# Shaping a nanobody to the small subunit of nitrite reductase

A phenylalanine sits in a loop of the small subunit of bacterial nitrite reductase (NADH), with a proline, a threonine and several charged residues nearby. This patch is the site for our nanobody. All structures and effects here come from computation, and none was measured by experiment.

Target: MTAVLEPTWVNVCALRMLPPEHGVAVLLPSGEQIAVFRTQDDELFALDNLDPVSGAAVLSRGIVGDRAGRPVVSSPMHKQAFDLRTGRCLDDPTIFVRAHPVRLVAETVQVGRP

Starting nanobody: QVQLQESGGGLVQPGGSLRLSCIASGRTFSTFSMGWFRQVPGKERTFVSGINLYTDYTYYVNSVKGRFTISRDRAKNTVYLQMNSLKPEDTAVYYCAARSRGREGLYWGQGTQVTVSS

Predicted structure:
């Protein structure tokens, strides 16, 4: 019998609490702050909330959008666009944040931990 | 404002290993990312791997995933690139880069040659 290796899932909020094209910040018990986003097409993504360019935990307040089919969030501080799937800044490979797994189970949004 | 010094390059056979080091000095308090680029003569410098200094999150281009490991020693202001299972296509000059907040926030080392050949 093969063991299934899965991330540890942490409850974030009910889906209704996360409007499309918006983000919400969640503080995990570990002390990590994660930004969770919902797109207009109801895809869910999660990134570290800390914007490394500004040094402030503000990515959840960024503008959710799309660049050529790529869902992005633009930082409110410096307008850098981060790819929501990967956490990489579109225009600068030296700028990136961690992307976290995210899922919806019984209308509850969950973020995966390694 | 940030000075970077690489070391650890050299000549190695395919399948071999090298460990690159990059020591950062100067005004490093706002540096939020360090990493490695590489350049083959006649081509543009390309990203290889990076580490987010706030979170220790690491990133790798697909061609090196599983073979290269970036890490850092916070006390020594040093970032390492452990390169295993080296292939001839890894031959390049490897440059350390540091990204700091601010207008002139991208800094480069002088480069170290890595050559993988039989």
């Amino acid at each position: 019998m093969t063991a299934v290796l899965e991330p540890t899932w942490v409850n974030v909020c009910a889906l209704r609490m996360l409007p499309p094209e918006h983000g919400v910040a969640v503080l995990l018990p570990s002390g990590e702050q994660i930004a969770v986003f919902r797109t207009q097409d109801d895809e869910l993504f999660a990134l570290d909330n800390l914007d490394p360019v500004s040094g402030a935990a503000v990515l959840s307040r960024g503008i959710v959008g799309d660049r050529a089919g790529r869902p992005v969030v633009s930082s409110p501080m410096h307008k850098q666009a981060f790819d929501l799937r990967t956490g990489r800044c579109l225009d600068d490979p030296t700028i990136f944040v961690r992307a976290h797994p995210v899922r919806l189970v019984a209308e509850t949004v969950q973020v995966g931990r390694p | 404002q940030v000075q970077l010094q690489e070391s650890g390059g050299g000549l190695v056979q395919p399948g071999g290993s090298l460990r690159l080091s990059c020591i950062a000095s100067g005004r490093t308090f706002s540096t939020f990312s360090m990493g490695w680029f590489r350049q083959v003569p006649g081509k543009e410098r390309t990203f290889v791997s990076g580490i987010n200094l706030y979170t220790d999150y690491t990133y790798y281009v697909n061609s090196v995933k599983g073979r290269f490991t970036i890490s850092r020693d916070r006390a020594k202001n040093t970032v390492y690139l452990q390169m295993n299972s080296l292939k001839p296509e890894d031959t390049a000059v490897y440059y350390c880069a540091a990204r700091s907040r601010g207008r002139e926030g991208l800094y480069w080392g002088q480069g170290t040659q890595v050559t993988v050949s039989s």

Residues are numbered sequentially along each chain, without an antibody scheme. The phenylalanine is the target's Phe96, approached by the binder's CDR2, while CDR1 and CDR3 reach the target's Thr94 and the loop around its Val53. Each variant is built on, and compared with, the best design so far, called the template.

## 1. Y57P

What happens if a CDR2 tyrosine becomes proline? The binder's Tyr57 lies against the target's Phe96, Val97 and Arg98.

The variant ranks better and becomes the template. Pro57 still touches Phe96 and Arg98, and the binder's Thr55 gains a hydrogen bond to the target's Asp48. Proline restricts the backbone, so it may hold CDR2 in a favorable shape.

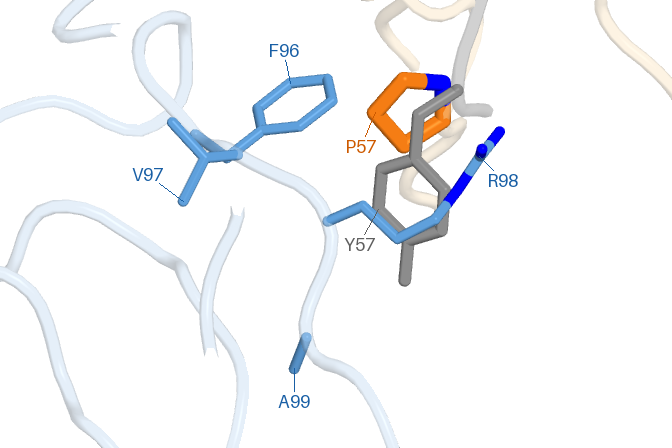
Y57P beside the target's Phe96, Val97 and Arg98, with the old side chain gray, the new one orange and target residues blue. Each close-up shows one of several predicted models, with close polar atoms joined by dashes; the text counts only contacts that most of the models share.

## 2. T55I

Can isoleucine stand in for threonine in CDR2? The binder's Thr55 hydrogen-bonds to the target's Asp48 and, through its backbone, to Arg98.

T55I is predicted to be strongly deleterious. The backbone bond survives, but Ile55 merely rests against Asp48. A carboxylate facing hydrocarbon in place of a hydroxyl is the likely cost.

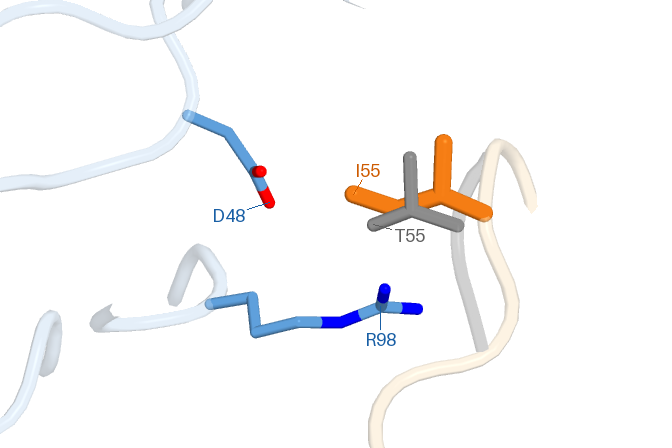
T55I with the target's Asp48 and Arg98.

## 3. S33T

What does an extra methyl group do in CDR1? The binder's Ser33 hydrogen-bonds to the backbone of the target's Thr94.

The mutation is predicted to stabilize the complex and is carried forward. Thr33 keeps the bond and adds packing against the target's Thr94 and Phe96. The methyl probably fills spare room without displacing the hydroxyl.

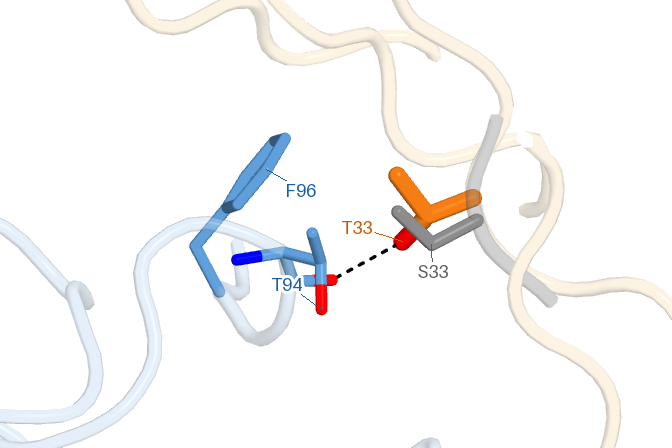
S33T with the target's Thr94 and Phe96.

## 4. Y59W

How does a larger aromatic fare at the end of CDR2? The binder's Tyr59 contacts the target's Arg88, Pro93 and Phe96.

This variant ranks worse. Trp59 retains Arg88 and Phe96 but trades Pro93 for the target's Thr86, suggesting that the broader ring sits less snugly against the loop.

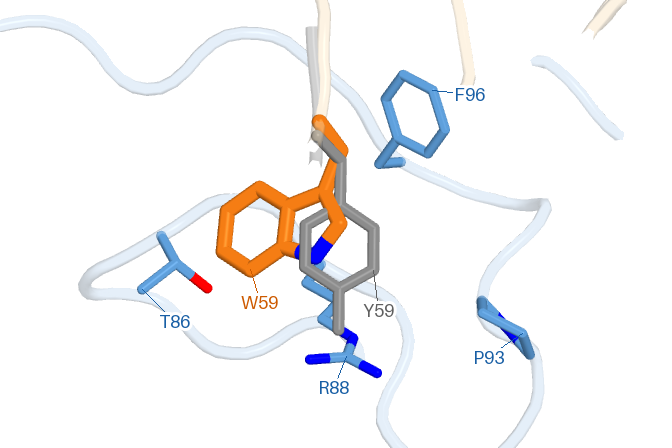
Y59W among the target's Thr86, Arg88, Pro93 and Phe96.

## 5. L106H

Would a polar ring suit CDR3? The binder's Leu106 leans on the target's Thr94.

L106H ranks far worse. His106 still reaches Thr94, but the binder's Thr33 loses the target's Phe96, and its Arg101 loses the target's Pro52 and Gly55. Leucine may help position its neighbors.

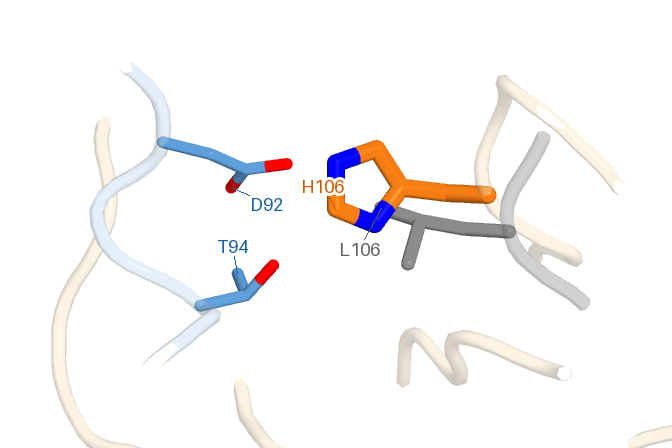
L106H near the target's Asp92 and Thr94.

## 6. L106F

And a nonpolar ring? Phenylalanine now replaces the binder's Leu106, next to the target's Thr94.

It is predicted to be deleterious, though less so than histidine. Phe106 touches Thr94, yet the binder's Thr33 and Arg101 again let go of the target's Phe96 and Pro52, respectively. Hydrophobicity seems to help, but leucine's shape apparently matters too.

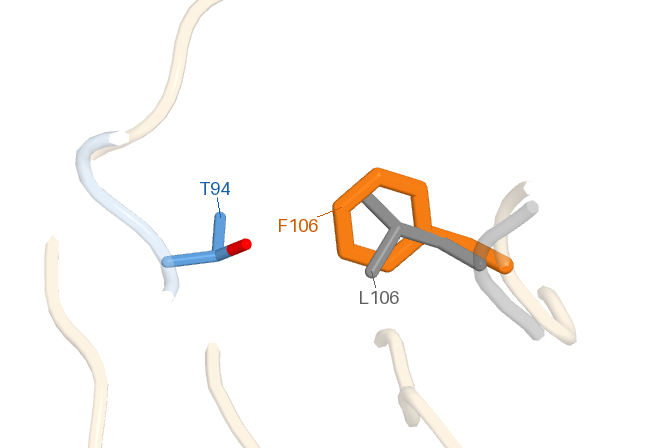
L106F beside the target's Thr94.

## 7. N52D

What if a CDR2 amide becomes an acid? The binder's Asn52 touches the target's Phe96 and hydrogen-bonds to its backbone.

The variant ranks far worse, and no reliable binding arrangement emerges. Aspartate has a similar shape but cannot donate a hydrogen bond, and burying its charge would plausibly be costly.

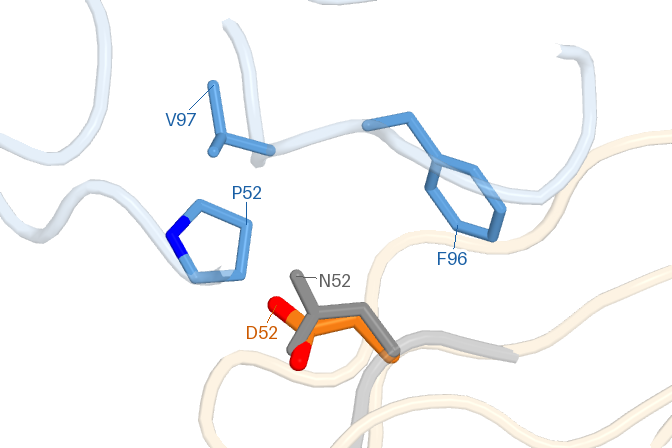
N52D laid onto the earlier design's pose, near the target's Pro52, Phe96 and Val97.

## 8. R101L

Can leucine do the work of a CDR3 arginine? The binder's Arg101 stretches along the target's Pro52, Val53, Ser54 and Gly55.

R101L is predicted to destabilize the complex. Leu101 reaches only Val53 and Ser54, and the binder's Thr33 loses the target's Phe96. A purely nonpolar side chain may be a poor match for this loop's polar backbone.

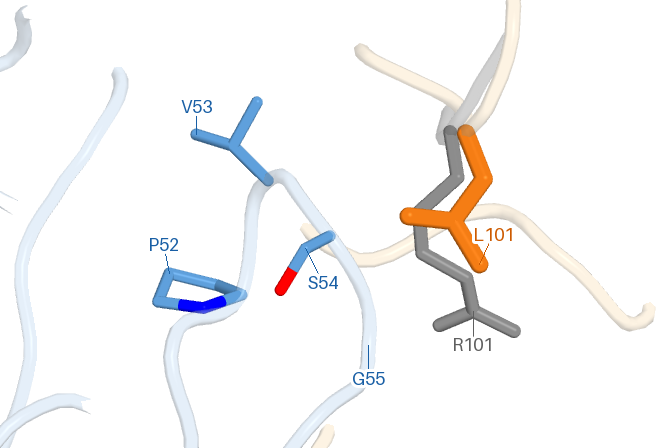
R101L along the target's Pro52, Val53, Ser54 and Gly55.

## 9. N52S

How about a smaller, neutral residue in place of the binder's Asn52, which meets the target's Phe96 through packing and a backbone hydrogen bond?

Serine is predicted to be strongly deleterious. It keeps both interactions, so its own contacts do not explain the result. Elsewhere, the binder's Tyr54 and Arg101 stop packing against the target's Pro52, although Arg101 now bonds to its backbone. Asparagine may help organize the surrounding interface.

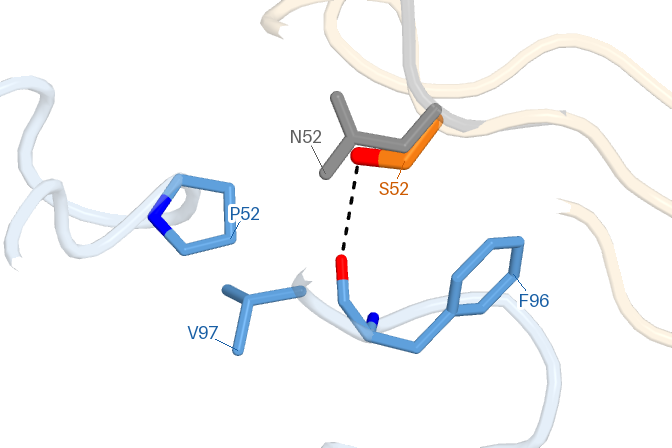
N52S with the target's Pro52, Phe96 and Val97.

## 10. R99V

What follows from exchanging a CDR3 charge for a small hydrophobe? The binder's Arg99 forms a salt bridge with the target's Asp92 and a hydrogen bond with Thr94.

R99V ranks far worse, and the nanobody cannot be placed with confidence. Valine can supply neither interaction, which suggests that arginine anchors this part of the interface.

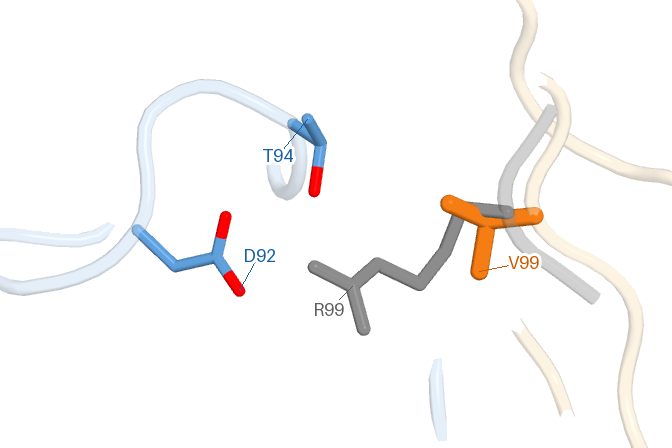
R99V laid onto the earlier design's pose, by the target's Asp92 and Thr94.

## 11. Y54L+Y59H

What happens when two CDR2 tyrosines change together? The binder's Tyr54 covers the target's Leu50 and Pro52, while its Tyr59 meets the target's Arg88, Pro93 and Phe96.

The pair is predicted to be beneficial and joins the template. Leu54 keeps the same nonpolar partners. His59 retains its packing and adds hydrogen bonds to Arg88 and the backbone of Pro93, though the binder's Lys65 now lies near the like-charged Arg88. The new bonds could explain the gain, but neither mutation is tested alone.

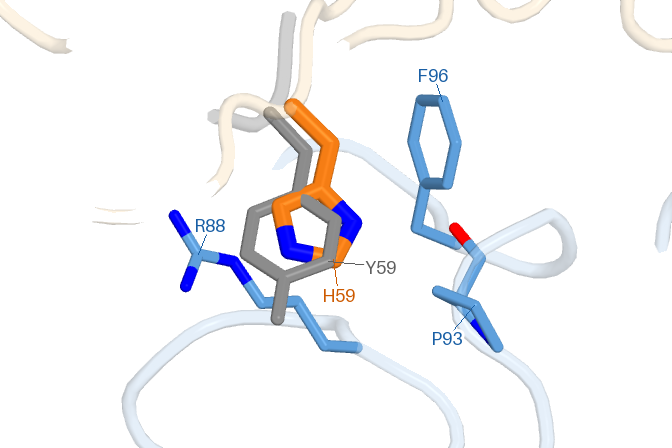
Y59H with the target's Arg88, Pro93 and Phe96.

## 12. L106P

How does CDR3 respond to a proline? It replaces the binder's Leu106, which rests on the target's Thr94.

The variant ranks far worse and yields no trustworthy model of the complex. Proline shortens the side chain and constrains the backbone, possibly removing the support that the rings also seem to disturb.

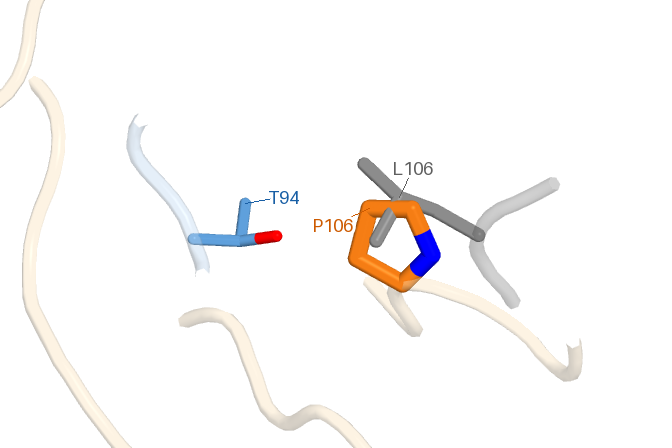
L106P laid onto the earlier design's pose, near the target's Thr94.

## 13. R101Q

Can a neutral amide replace the binder's Arg101 along the target's loop from Pro52 to Gly55?

R101Q is predicted to be neutral, and the template keeps arginine. Gln101 packs only against Val53 but hydrogen-bonds to the backbone of Pro52. That bond, which leucine cannot make, may offset the lost packing, so a positive charge appears dispensable.

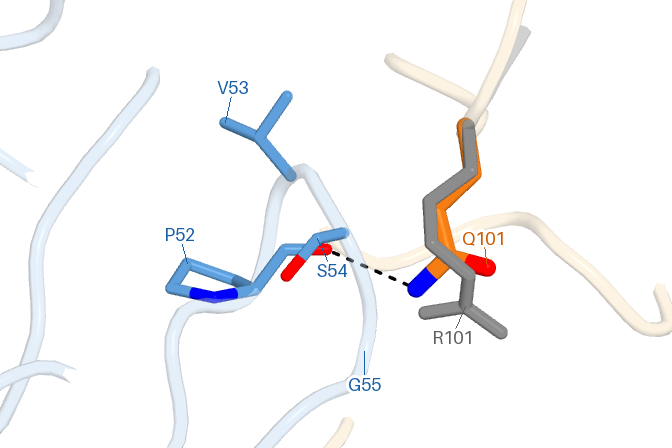
R101Q along the target's Pro52, Val53, Ser54 and Gly55.

## 14. T58A+R99P

What comes of altering CDR2 and CDR3 at once? The binder's Thr58 only grazes the target's Phe96, while its Arg99 bonds to the target's Asp92 and Thr94.

Together the mutations rank far worse, leaving the binding mode uncertain. Given R99V, losing arginine is the likelier cause, but the effect of T58A cannot be separated out.

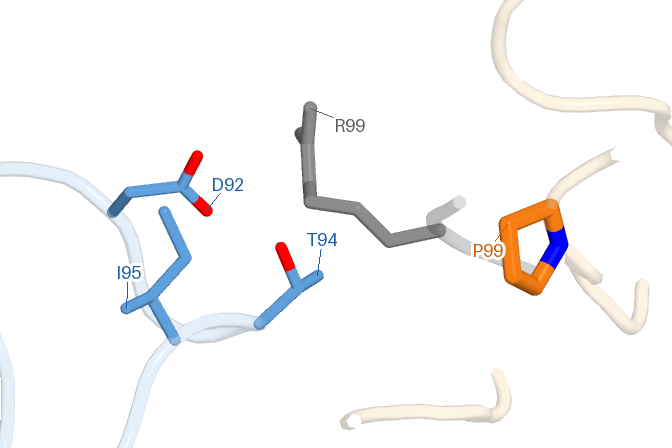
R99P laid onto the earlier design's pose, near the target's Asp92, Thr94 and Ile95.

## 15. T55S

What does the methyl of the binder's Thr55 contribute? This residue now both touches and hydrogen-bonds to the target's Asp48, and its backbone bonds to the target's Arg98.

The variant ranks about the same, so threonine stays. Ser55 loses the packing but keeps both bonds. Set beside T55I, this points to the hydroxyl as the useful part.

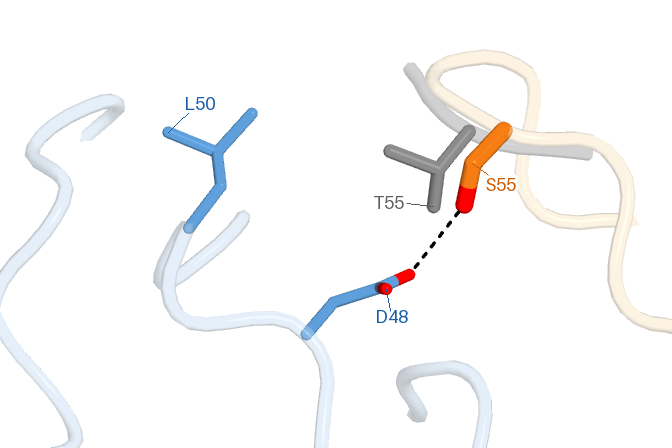
T55S near the target's Asp48 and Leu50.

## 16. T33N+L54N

How do asparagines fare in CDR1 and CDR2? The binder's Thr33 bonds to the backbone of the target's Thr94 and nestles against Thr94 and Phe96. The binder's Leu54 covers the target's Leu50 and Pro52.

The combination is predicted to destabilize the complex greatly. Asn33 preserves its contacts, whereas Asn54 loses Pro52. A polar amide on that nonpolar patch is a plausible cause, though either mutation could contribute.

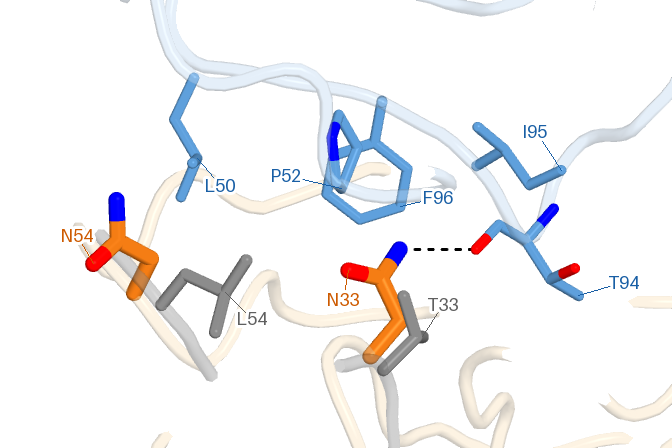
T33N+L54N with the target's Leu50, Pro52, Thr94, Ile95 and Phe96.

## 17. G50R

What if a CDR2 glycine gains a long, charged side chain? The binder's Gly50 just brushes the target's Phe96.

G50R ranks far worse, with no dependable pose. Glycine probably leaves space for the target's loop that arginine would crowd.

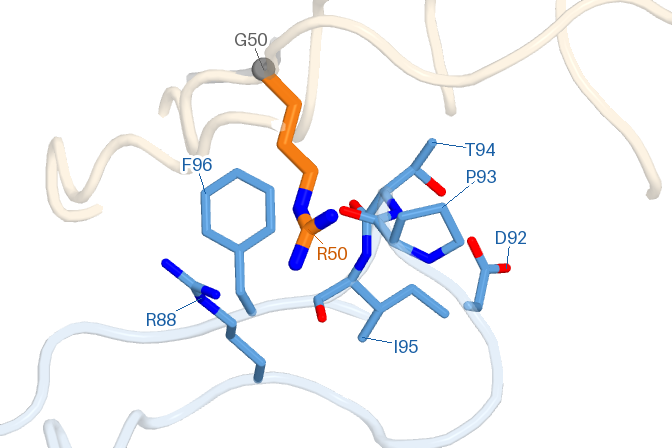
G50R laid onto the earlier design's pose, by the target's Arg88 and its loop from Asp92 to Phe96.

## What this target wants

The best design carries S33T+Y54L+Y57P+Y59H. It ranks far better than the starting nanobody, and its interface is predicted with confidence.

Final nanobody: QVQLQESGGGLVQPGGSLRLSCIASGRTFSTFTMGWFRQVPGKERTFVSGINLLTDPTHYVNSVKGRFTISRDRAKNTVYLQMNSLKPEDTAVYYCAARSRGREGLYWGQGTQVTVSS

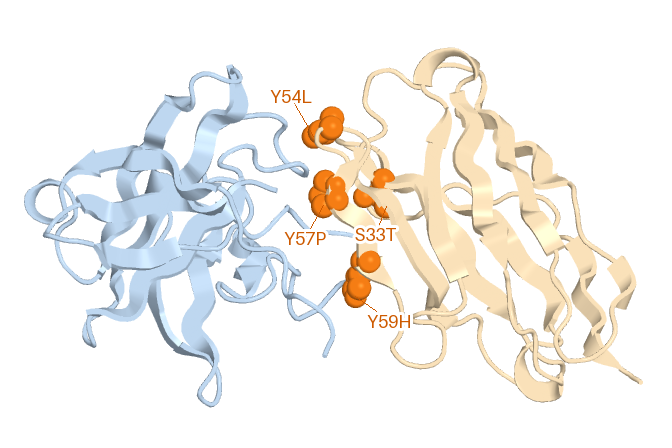
The final complex, with the target pale blue, the binder pale orange and side chains that differ from the start as orange spheres.

The predictions favor a close fit around the target's loop from Asp92 to Phe96, secured by well-placed polar groups. On the binder, that means Arg99 for the target's Asp92, Asn52 for the backbone of its Phe96, Thr33 for the backbone of its Thr94, and a small hydroxyl residue at position 55 for its Asp48.

Around these, they favor Pro57 and Leu106, with Leu54 and His59 supported as a pair. Binder position 101 accepts a long polar side chain, arginine or glutamine. The binder's Phe32, Phe37 and Phe47 add nonpolar contacts in the model but remain untested.

The predictions disfavor nonpolar replacements at binder positions 55, 99 and 101, aspartate or serine at 52, rings at 106, tryptophan at 59 and arginine in place of Gly50. They also disfavor asparagines at 33 and 54 together.